# Side-chain replacements in a minibinder for a DUF4333 protein

The target is a DUF4333 domain-containing protein from Mycobacteriaceae.

Target sequence: MPRWSTVAPALVAMVMLGSCSVPTDKSVSRERVQDQIVEEVTEQSGAAPDSVSCPGDLAASVGATLECTLADDGQQRHVSVTVGSAEGDQVDLHIEQTIGRETVAEQIAEQIGRQIGRAPQSVTCPADLGGNEGATLRCELRDAGKTYGVTVTTVNRGEVTFDIKVDEQPR

Starting binder sequence: MVEIKIYREGNILIFEFYFDDGSSISIELKPKGDVIRIYIYEQFPDNSFRFSNFNRNEFIRWISLQ

Predicted starting complex, target first:
Amino acid sequence: MPRWSTVAPALVAMVMLGSCSVPTDKSVSRERVQDQIVEEVTEQSGAAPDSVSCPGDLAASVGATLECTLADDGQQRHVSVTVGSAEGDQVDLHIEQTIGRETVAEQIAEQIGRQIGRAPQSVTCPADLGGNEGATLRCELRDAGKTYGVTVTTVNRGEVTFDIKVDEQPR
Amino acid sequence: MVEIKIYREGNILIFEFYFDDGSSISIELKPKGDVIRIYIYEQFPDNSFRFSNFNRNEFIRWISLQ
């Protein structure tokens, strides 16, 4: 046998610490998410909300989302939190207040009811209304056997303010 | 040129403003527990509407911007 006495790789220390750093998914704690929502809302509205409640931690991966609720002056609002970037320990959050579809539908029905003197047959919205100014949502109004499209447009971030336009012609 | 109606329905105080161009504003001050909510219904001449649900501070800001 030749002397390829292998250089016993005296890899003394190639660090096989057997470190049991099991890879785990990083997350943003519920408390940190709630704190960030409070900060963002306070900046937008000039006052802290009464409370913010998130159901759990937020995965620290781009595009992960968490739906939270915000209470202020006797009103609840929906808050959607999305991870925009996650580099090392830095996680950037995008926070959007939204208006629940049931709330939007209820307000459309109430406004139309005031105009026609009776409740319409139904109002249905397929999604929540986005909180950014100019966000739109198409809802459906049924009245007197006719069906109308309704466009709802967000006017003011951080407030429940939106425009309602009922199509002139039924479908 | 402007018609104004002020009245109450139960514990709700209502202000209605009707303008010559066919537009209108209705403002309802509605008690909700310990706070007052202000509901603003704006009807524009093109028959579109704006709904606002304000707390007191938002309403004061809205007035100051008119």
């Amino acid at each position: 046998m030749p002397r390829w006495s292998t250089v016993a790789p005296a890899l003394v220390a190639m660090v096989m610490l057997g470190s049991c750093s099991v890879p785990t998914d990083k997350s943003v704690s519920r408390e940190r998410v709630q704190d960030q929502i409070v900060e963002e809302v306070t900046e937008q509205s000039g006052a802290a909300p009464d409370s913010v409640s998130c159901p759990g931690d937020l995965a620290a991966s781009v595009g992960a989302t968490l739906e939270c609720t915000l209470a202020d002056d006797g009103q609840q609002r929906h808050v959607s939190v999305t991870v925009g970037s996650a580099e090392g320990d830095q996680v950037d959050l995008h926070i959007e207040q939204t208006i629940g579809r049931e709330t939007v539908a209820e307000q459309i029905a109430e406004q139309i009811g005031r105009q026609i003197g009776r409740a319409p047959q139904s109002v249905t919205c397929p999604a929540d209304l986005g909180g950014n100014e100019g966000a739109t949502l198409r809802c459906e109004l049924r009245d007197a056997g006719k069906t109308y499209g309704v466009t709802v447009t967000t006017v003011n971030r951080g407030e429940v303010t939106f425009d309602i336009k009922v199509d002139e012609q039924p479908r | 040129m402007v018609e104004i109606k002020i009245y109450r329905e139960g514990n709700i105080l209502i202000f209605e403003f009707y303008f010559d161009d066919g537009s209108s504003i209705s403002i309802e001050l509605k008690p909700k527990g310990d706070v007052i909510r202000i509901y603003i219904y704006e009807q524009f001449p093109d028959n579109s509407f704006r709904f606002s649900n304000f707390n007191r501070n938002e309403f004061i800001r809205w007035i100051s911007l008119q």

Every structure and every effect on binding described here is computed, not measured.

## The binder's strands and neighboring loop

What do S26E+N55E do to the starting binder, the first incumbent?

Prediction: Predicted affinity decreases sharply. In the incumbent, S26 on strand 3 hydrogen-bonds to target R114, and loop residue N55 grazes target D72 and D73. The candidate has no reliable placement. E55 may repel those aspartates, though either replacement could be responsible.

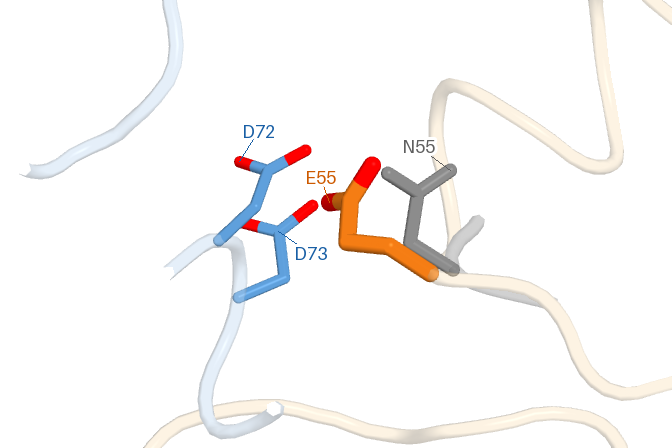
N55E overlaid on the earlier pose, with the old side chain gray, the new one orange, and target D72 and D73 blue. Only one of the repeated predictions is pictured each time, with dashes for its possible hydrogen bonds; the discussion ignores those that don't recur across predictions.

How does the binder fare with F51M+E58L?

Prediction: Modelled affinity decreases. Binder F51, on strand 5, rests against target Q107 and F162, while E58, on helix 1, touches target E159. Flexible methionine may fit less snugly than a ring, but the candidate's uncertain pose leaves the cause open.

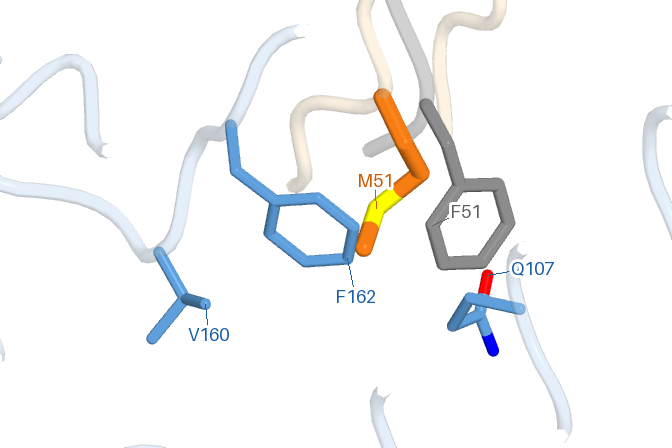
F51M with target Q107, V160 and F162.

What about S52Y+N53E, adjacent on strand 5?

Prediction: There is a large decrease in predicted affinity. Binder S52 lies against target T161, and N53 hydrogen-bonds to target Q75 while pairing backbones with target V160. Added bulk or charge could disturb this arrangement, and no dependable pose emerges.

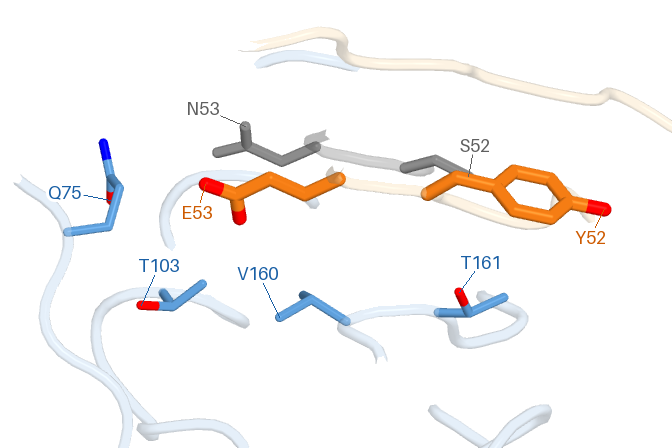
S52Y+N53E with target Q75, T103, V160 and T161.

What follows from Y41F+S52N?

Prediction: Computed affinity decreases. Binder Y41, on strand 4, leans on Q111 and R114 in the target's helix. The candidate removes its hydroxyl and enlarges the side chain beside target T161. With the docking unresolved, the contacts cannot say which matters.

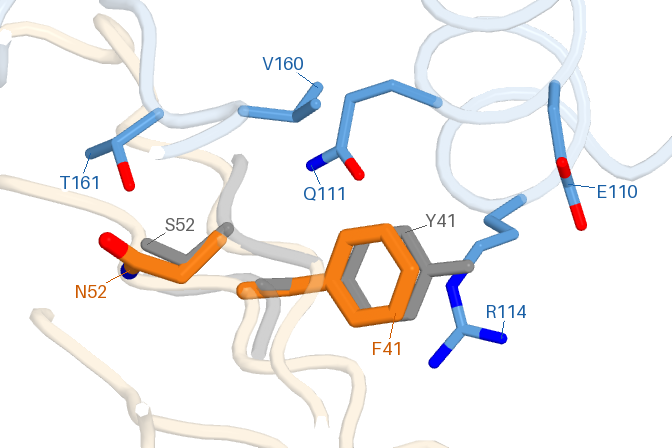
Y41F+S52N overlaid on the earlier pose, near target Q111, R114 and T161.

How does strand 5 respond to S52G+N53P?

Prediction: Expected affinity decreases steeply, with no trustworthy pose. Proline lacks both a backbone NH and the side-chain amide that binder N53 offers target Q75, while glycine makes the chain more flexible. Together they plausibly undermine strand pairing at target V160.

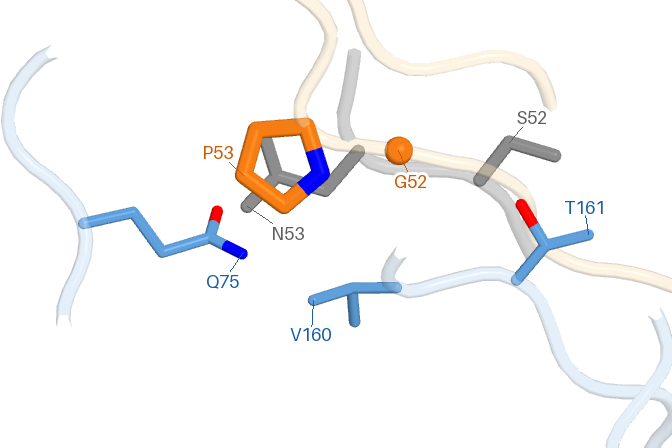
S52G+N53P overlaid on the earlier pose, near target Q75, V160 and T161.

What happens with R50K+N53S?

Prediction: Predicted affinity decreases greatly, and the placement becomes uncertain. Binder R50 lies across target V155 and T161 and forms a salt bridge with target D163. Lysine keeps the charge without arginine's broad, flat tip, and serine may not reach target Q75. Either difference could matter.

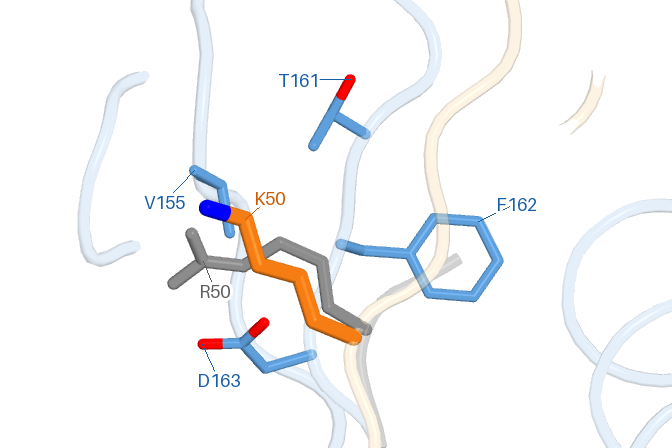
R50K overlaid on the earlier pose, near target V155, T161 and D163.

## Strand 5 and the approach to helix 1

What does F51Y do on its own?

Prediction: Modelled affinity is essentially unchanged, so the incumbent stays. Tyrosine keeps the packing against target Q107 and F162 and the backbone bond to the latter. The pose shifts, and binder F49 reaches target I112. The site apparently has room for a hydroxyl.

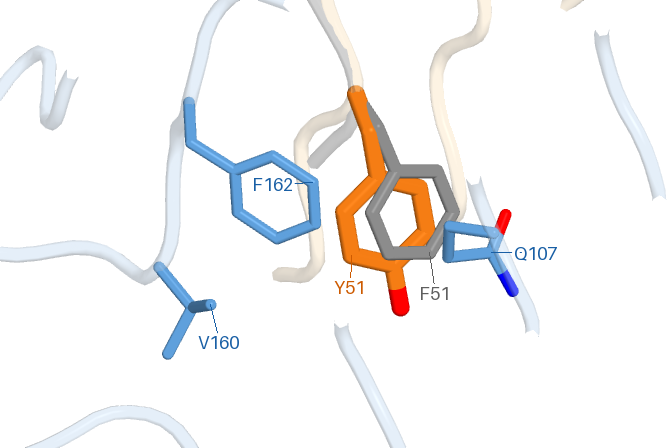
F51Y with target Q107, V160 and F162.

And E58L by itself?

Prediction: Predicted affinity decreases. Binder E58 sits near the similarly charged target E159, yet removing its charge leaves no convincing pose. Leucine may be too greasy for these polar surroundings. This replacement could account for the loss with F51M+E58L.

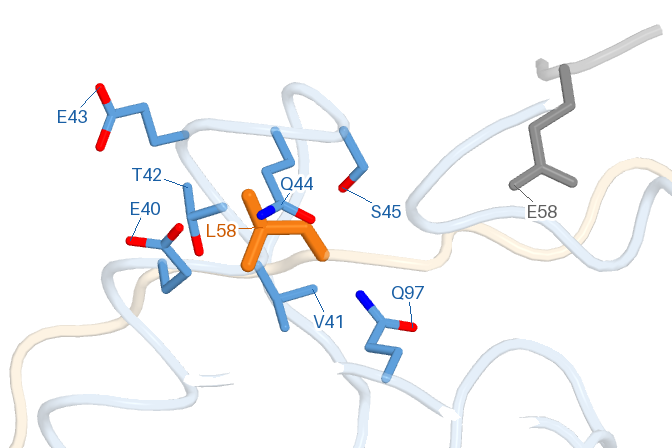
E58L overlaid on the earlier pose, with target E40 through S45 and Q97.

How does F49L compare?

Prediction: Computed affinity holds about level, and the incumbent remains. Leucine retains packing on target Q111 and Q115 and the backbone bond to target I164, but no longer packs against that residue. Elsewhere, binder N47 gains a backbone hydrogen bond with target Q115, and binder R61 a salt bridge with target E159, perhaps compensating.

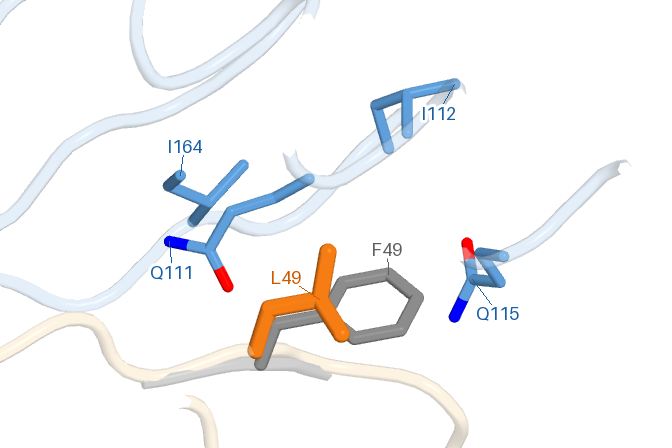
F49L with target Q111, I112, Q115 and I164.

What is the effect of N55Y in the loop?

Prediction: Expected affinity decreases. Binder N55 only brushes target D72 and D73, and the candidate cannot be placed reliably. A large ring may be awkward beside this acidic patch; the earlier candidate carrying glutamate here also lost ground.

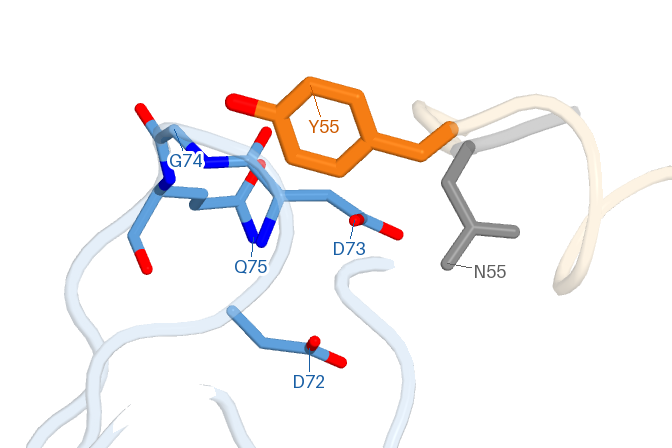
N55Y overlaid on the earlier pose, near target D72, D73, G74 and Q75.

Where does F49V+R50I lead?

Prediction: Predicted affinity decreases markedly, leaving no credible pose. Both new residues generally suit strands, but valine may be too short to reach the target's helix, and isoleucine cannot form the salt bridge to target D163.

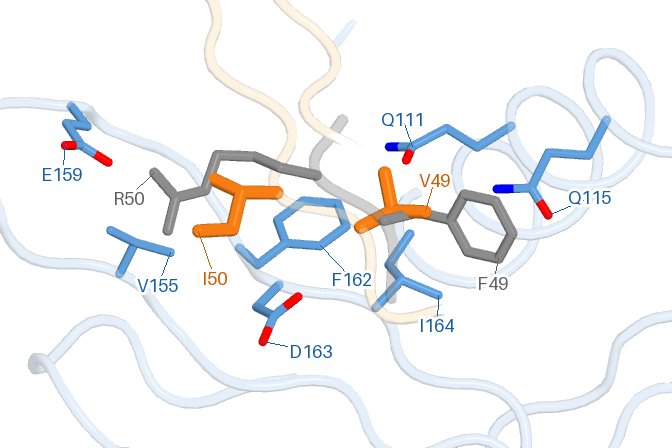
F49V+R50I with target Q111, Q115, V155, D163 and I164.

## Along the paired strands

What comes of N47R+F51Y?

Prediction: Predicted affinity increases, and this candidate becomes the incumbent. Binder N47 has no steady partner, whereas R47 grazes target Q115. In a shifted pose, binder Y51 adds packing on target V160, and binder F49 reaches target I112. Since F51Y alone is neutral, arginine appears to contribute, though its light contact hardly explains how.

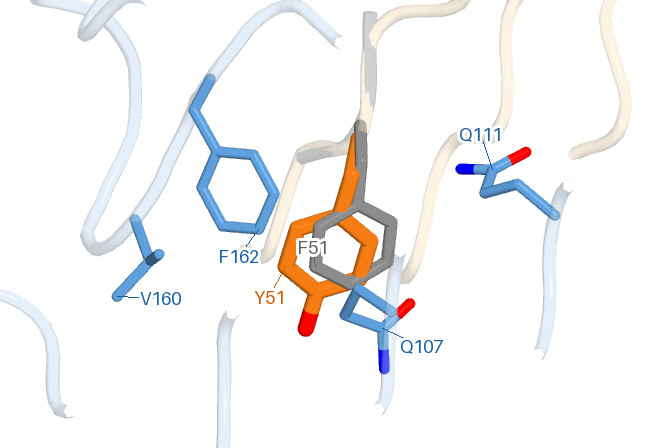
F51Y with target Q107, Q111, V160 and F162.

How does the new incumbent take F49Q?

Prediction: Modelled affinity decreases sharply, and the docking becomes unclear. Binder F49 nestles among target Q111, I112, Q115 and I164. Leucine's earlier tolerance suggests that this partly greasy site needs a sizeable hydrophobic group, which glutamine does not supply.

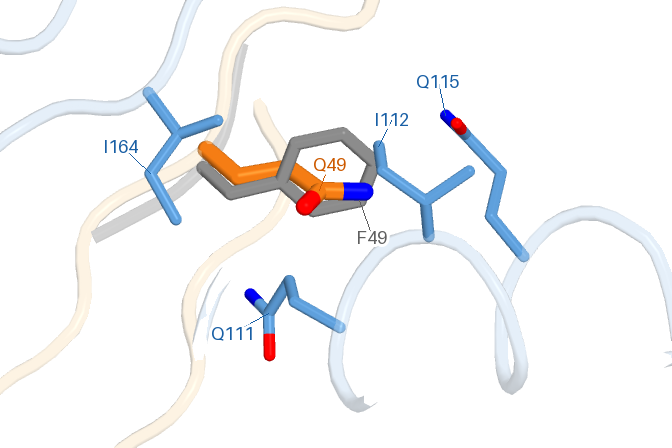
F49Q with target Q111, I112, Q115 and I164.

What about S48A next door?

Prediction: Computed affinity decreases. Serine rests against target K165, whereas alanine only skims target I164 and K165. New contacts elsewhere, including a backbone bond between binder R47 and target V166, do not make up the difference. The small hydroxyl may help seat this end of the strand.

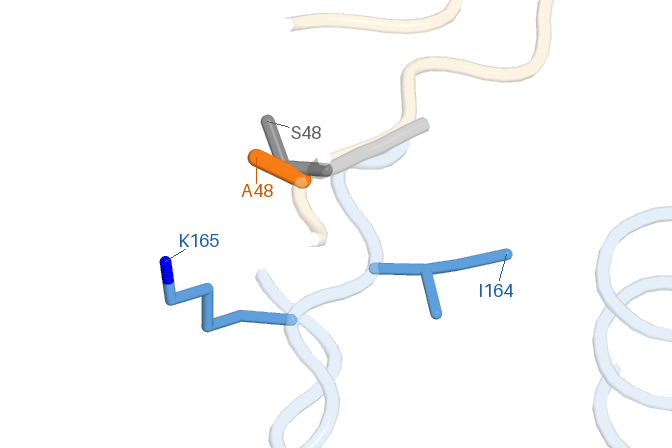
S48A with target I164 and K165.

What does D34N+F54L bring?

Prediction: Predicted affinity increases substantially, and both replacements carry forward. Binder loop position 34 has no steady target contact before or after. On strand 5, the incumbent's F54 lies against target R157 and G158, while L54 meets target E159, which also gains a salt bridge from binder R61. Leucine may fit this loop better, but removing a negative charge at 34 could also contribute.

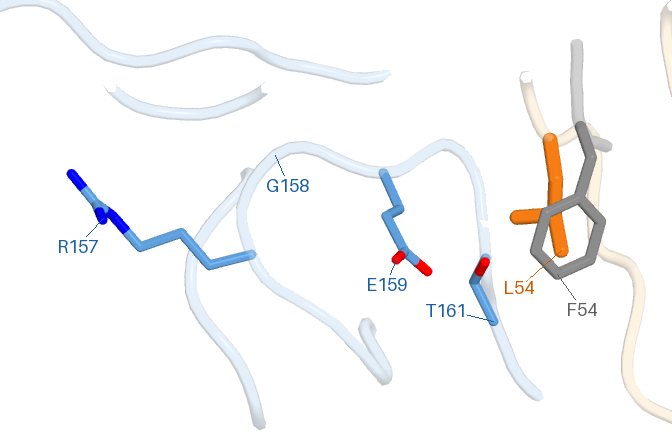
F54L with target R157, G158, E159 and T161.

## Charged and polar patches around strand 5

How does S26R play out on strand 3?

Prediction: Expected affinity increases, giving a new incumbent. Binder S26 now only grazes target R114, and arginine puts a like charge beside it, so the local contact does not explain the gain. The benefit may be indirect: binder R37 gains a hydrogen bond to the backbone of target D72 and packing on target Q75, while binder N55 hydrogen-bonds to target D72.

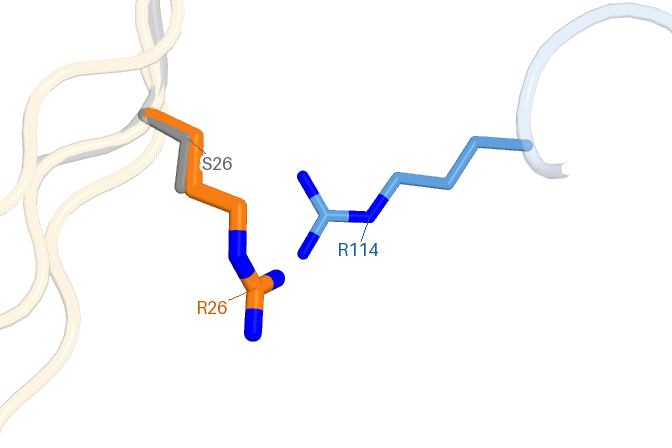
S26R with target R114.

What results from V35K+N53I?

Prediction: Predicted affinity decreases heavily. The pose shifts, and binder position 35, on strand 4, trades target D73 for target G46. Binder I53 keeps the backbone bond to target V160 but loses the hydrogen bond to target Q75, and binder R37 lets go of target D72 and Q75. Those losses probably outweigh new hydrogen bonds elsewhere.

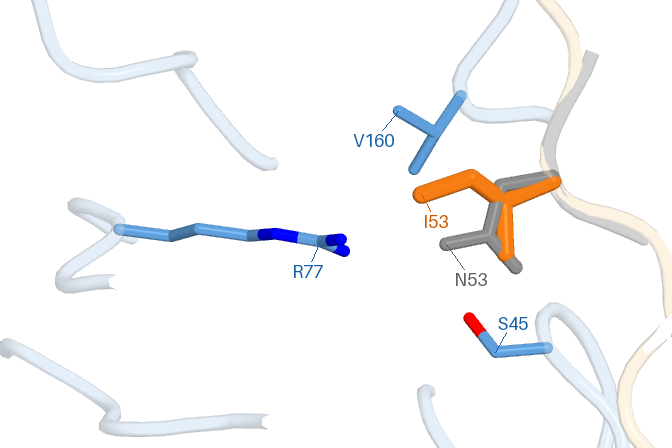
N53I with the old binder overlaid on the new pose, near target S45, R77 and V160.

How does Y51F+N53E fare?

Prediction: Modelled affinity decreases. Binder F51 keeps target Q107 and F162 but loses target V160. Binder E53 exchanges the hydrogen bond to target Q75 for a salt bridge with target R77, while binder R37 and N55 lose their bonds to target D72. The salt bridge seems insufficient compensation, although neither replacement is isolated.

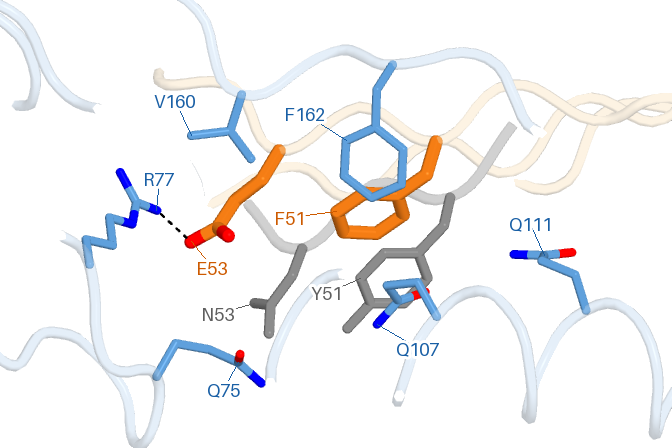
Y51F+N53E with target Q75, R77, Q107, V160 and F162.

What changes with S48T+E58R?

Prediction: Computed affinity decreases by a wide margin. Binder position 48 moves from target K165 to target D163. The incumbent's E58 forms a salt bridge with target R77, whereas R58 pairs with target E96 in a shifted pose that loses contacts at target D72, D73 and Q75. Charge reversal may pull the binder out of position, though threonine could share responsibility.

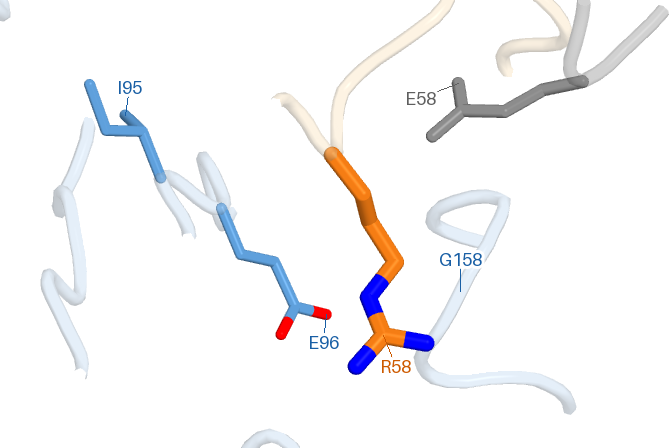
E58R with the old binder overlaid on the new pose, near target I95, E96 and G158.

## The whole interface

The best design carries S26R+D34N+N47R+F51Y+F54L, with a confidently modelled interface and a large increase in predicted affinity over the start.

Final binder sequence: MVEIKIYREGNILIFEFYFDDGSSIRIELKPKGNVIRIYIYEQFPDRSFRYSNLNRNEFIRWISLQ

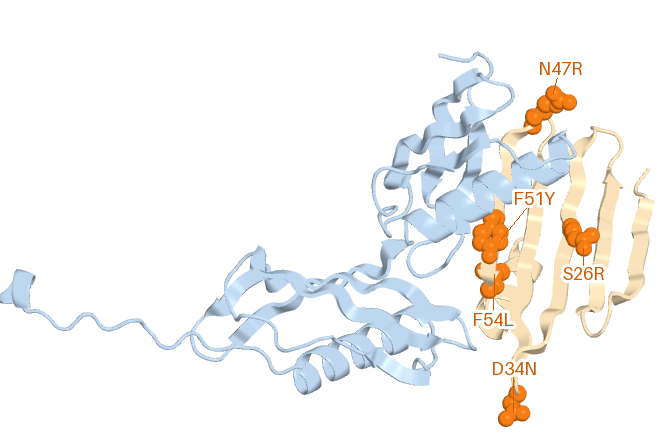
The final complex, with the target pale blue, the binder pale orange, and side chains that differ from the start as orange spheres.

The predictions favor a binder whose strand 5 pairs backbones with target I164, F162 and V160 through positions 49, 51 and 53. They prefer a substantial hydrophobic side chain at 49, an aromatic ring at 51, and asparagine at 53 to reach target Q75. The intervening binder R50 supplies a salt bridge to target D163, and small serines appear to suit 48 and 52.

Around that strand, the favored binder keeps Y41 against the target's helix, D46 by target K165, and R37 and N55 by target D72. Binder E58 and R61 complement target R77 and E159. Arginine is favored at binder position 26, while N47R+F51Y and D34N+F54L are supported as pairs.

The predictions argue against glutamine at binder position 49, alanine at 48, tyrosine at 55 and leucine at 58. Every candidate that alters binder R50, S52 or N53 also loses predicted affinity, so these are best preserved, although that evidence comes entirely from paired replacements.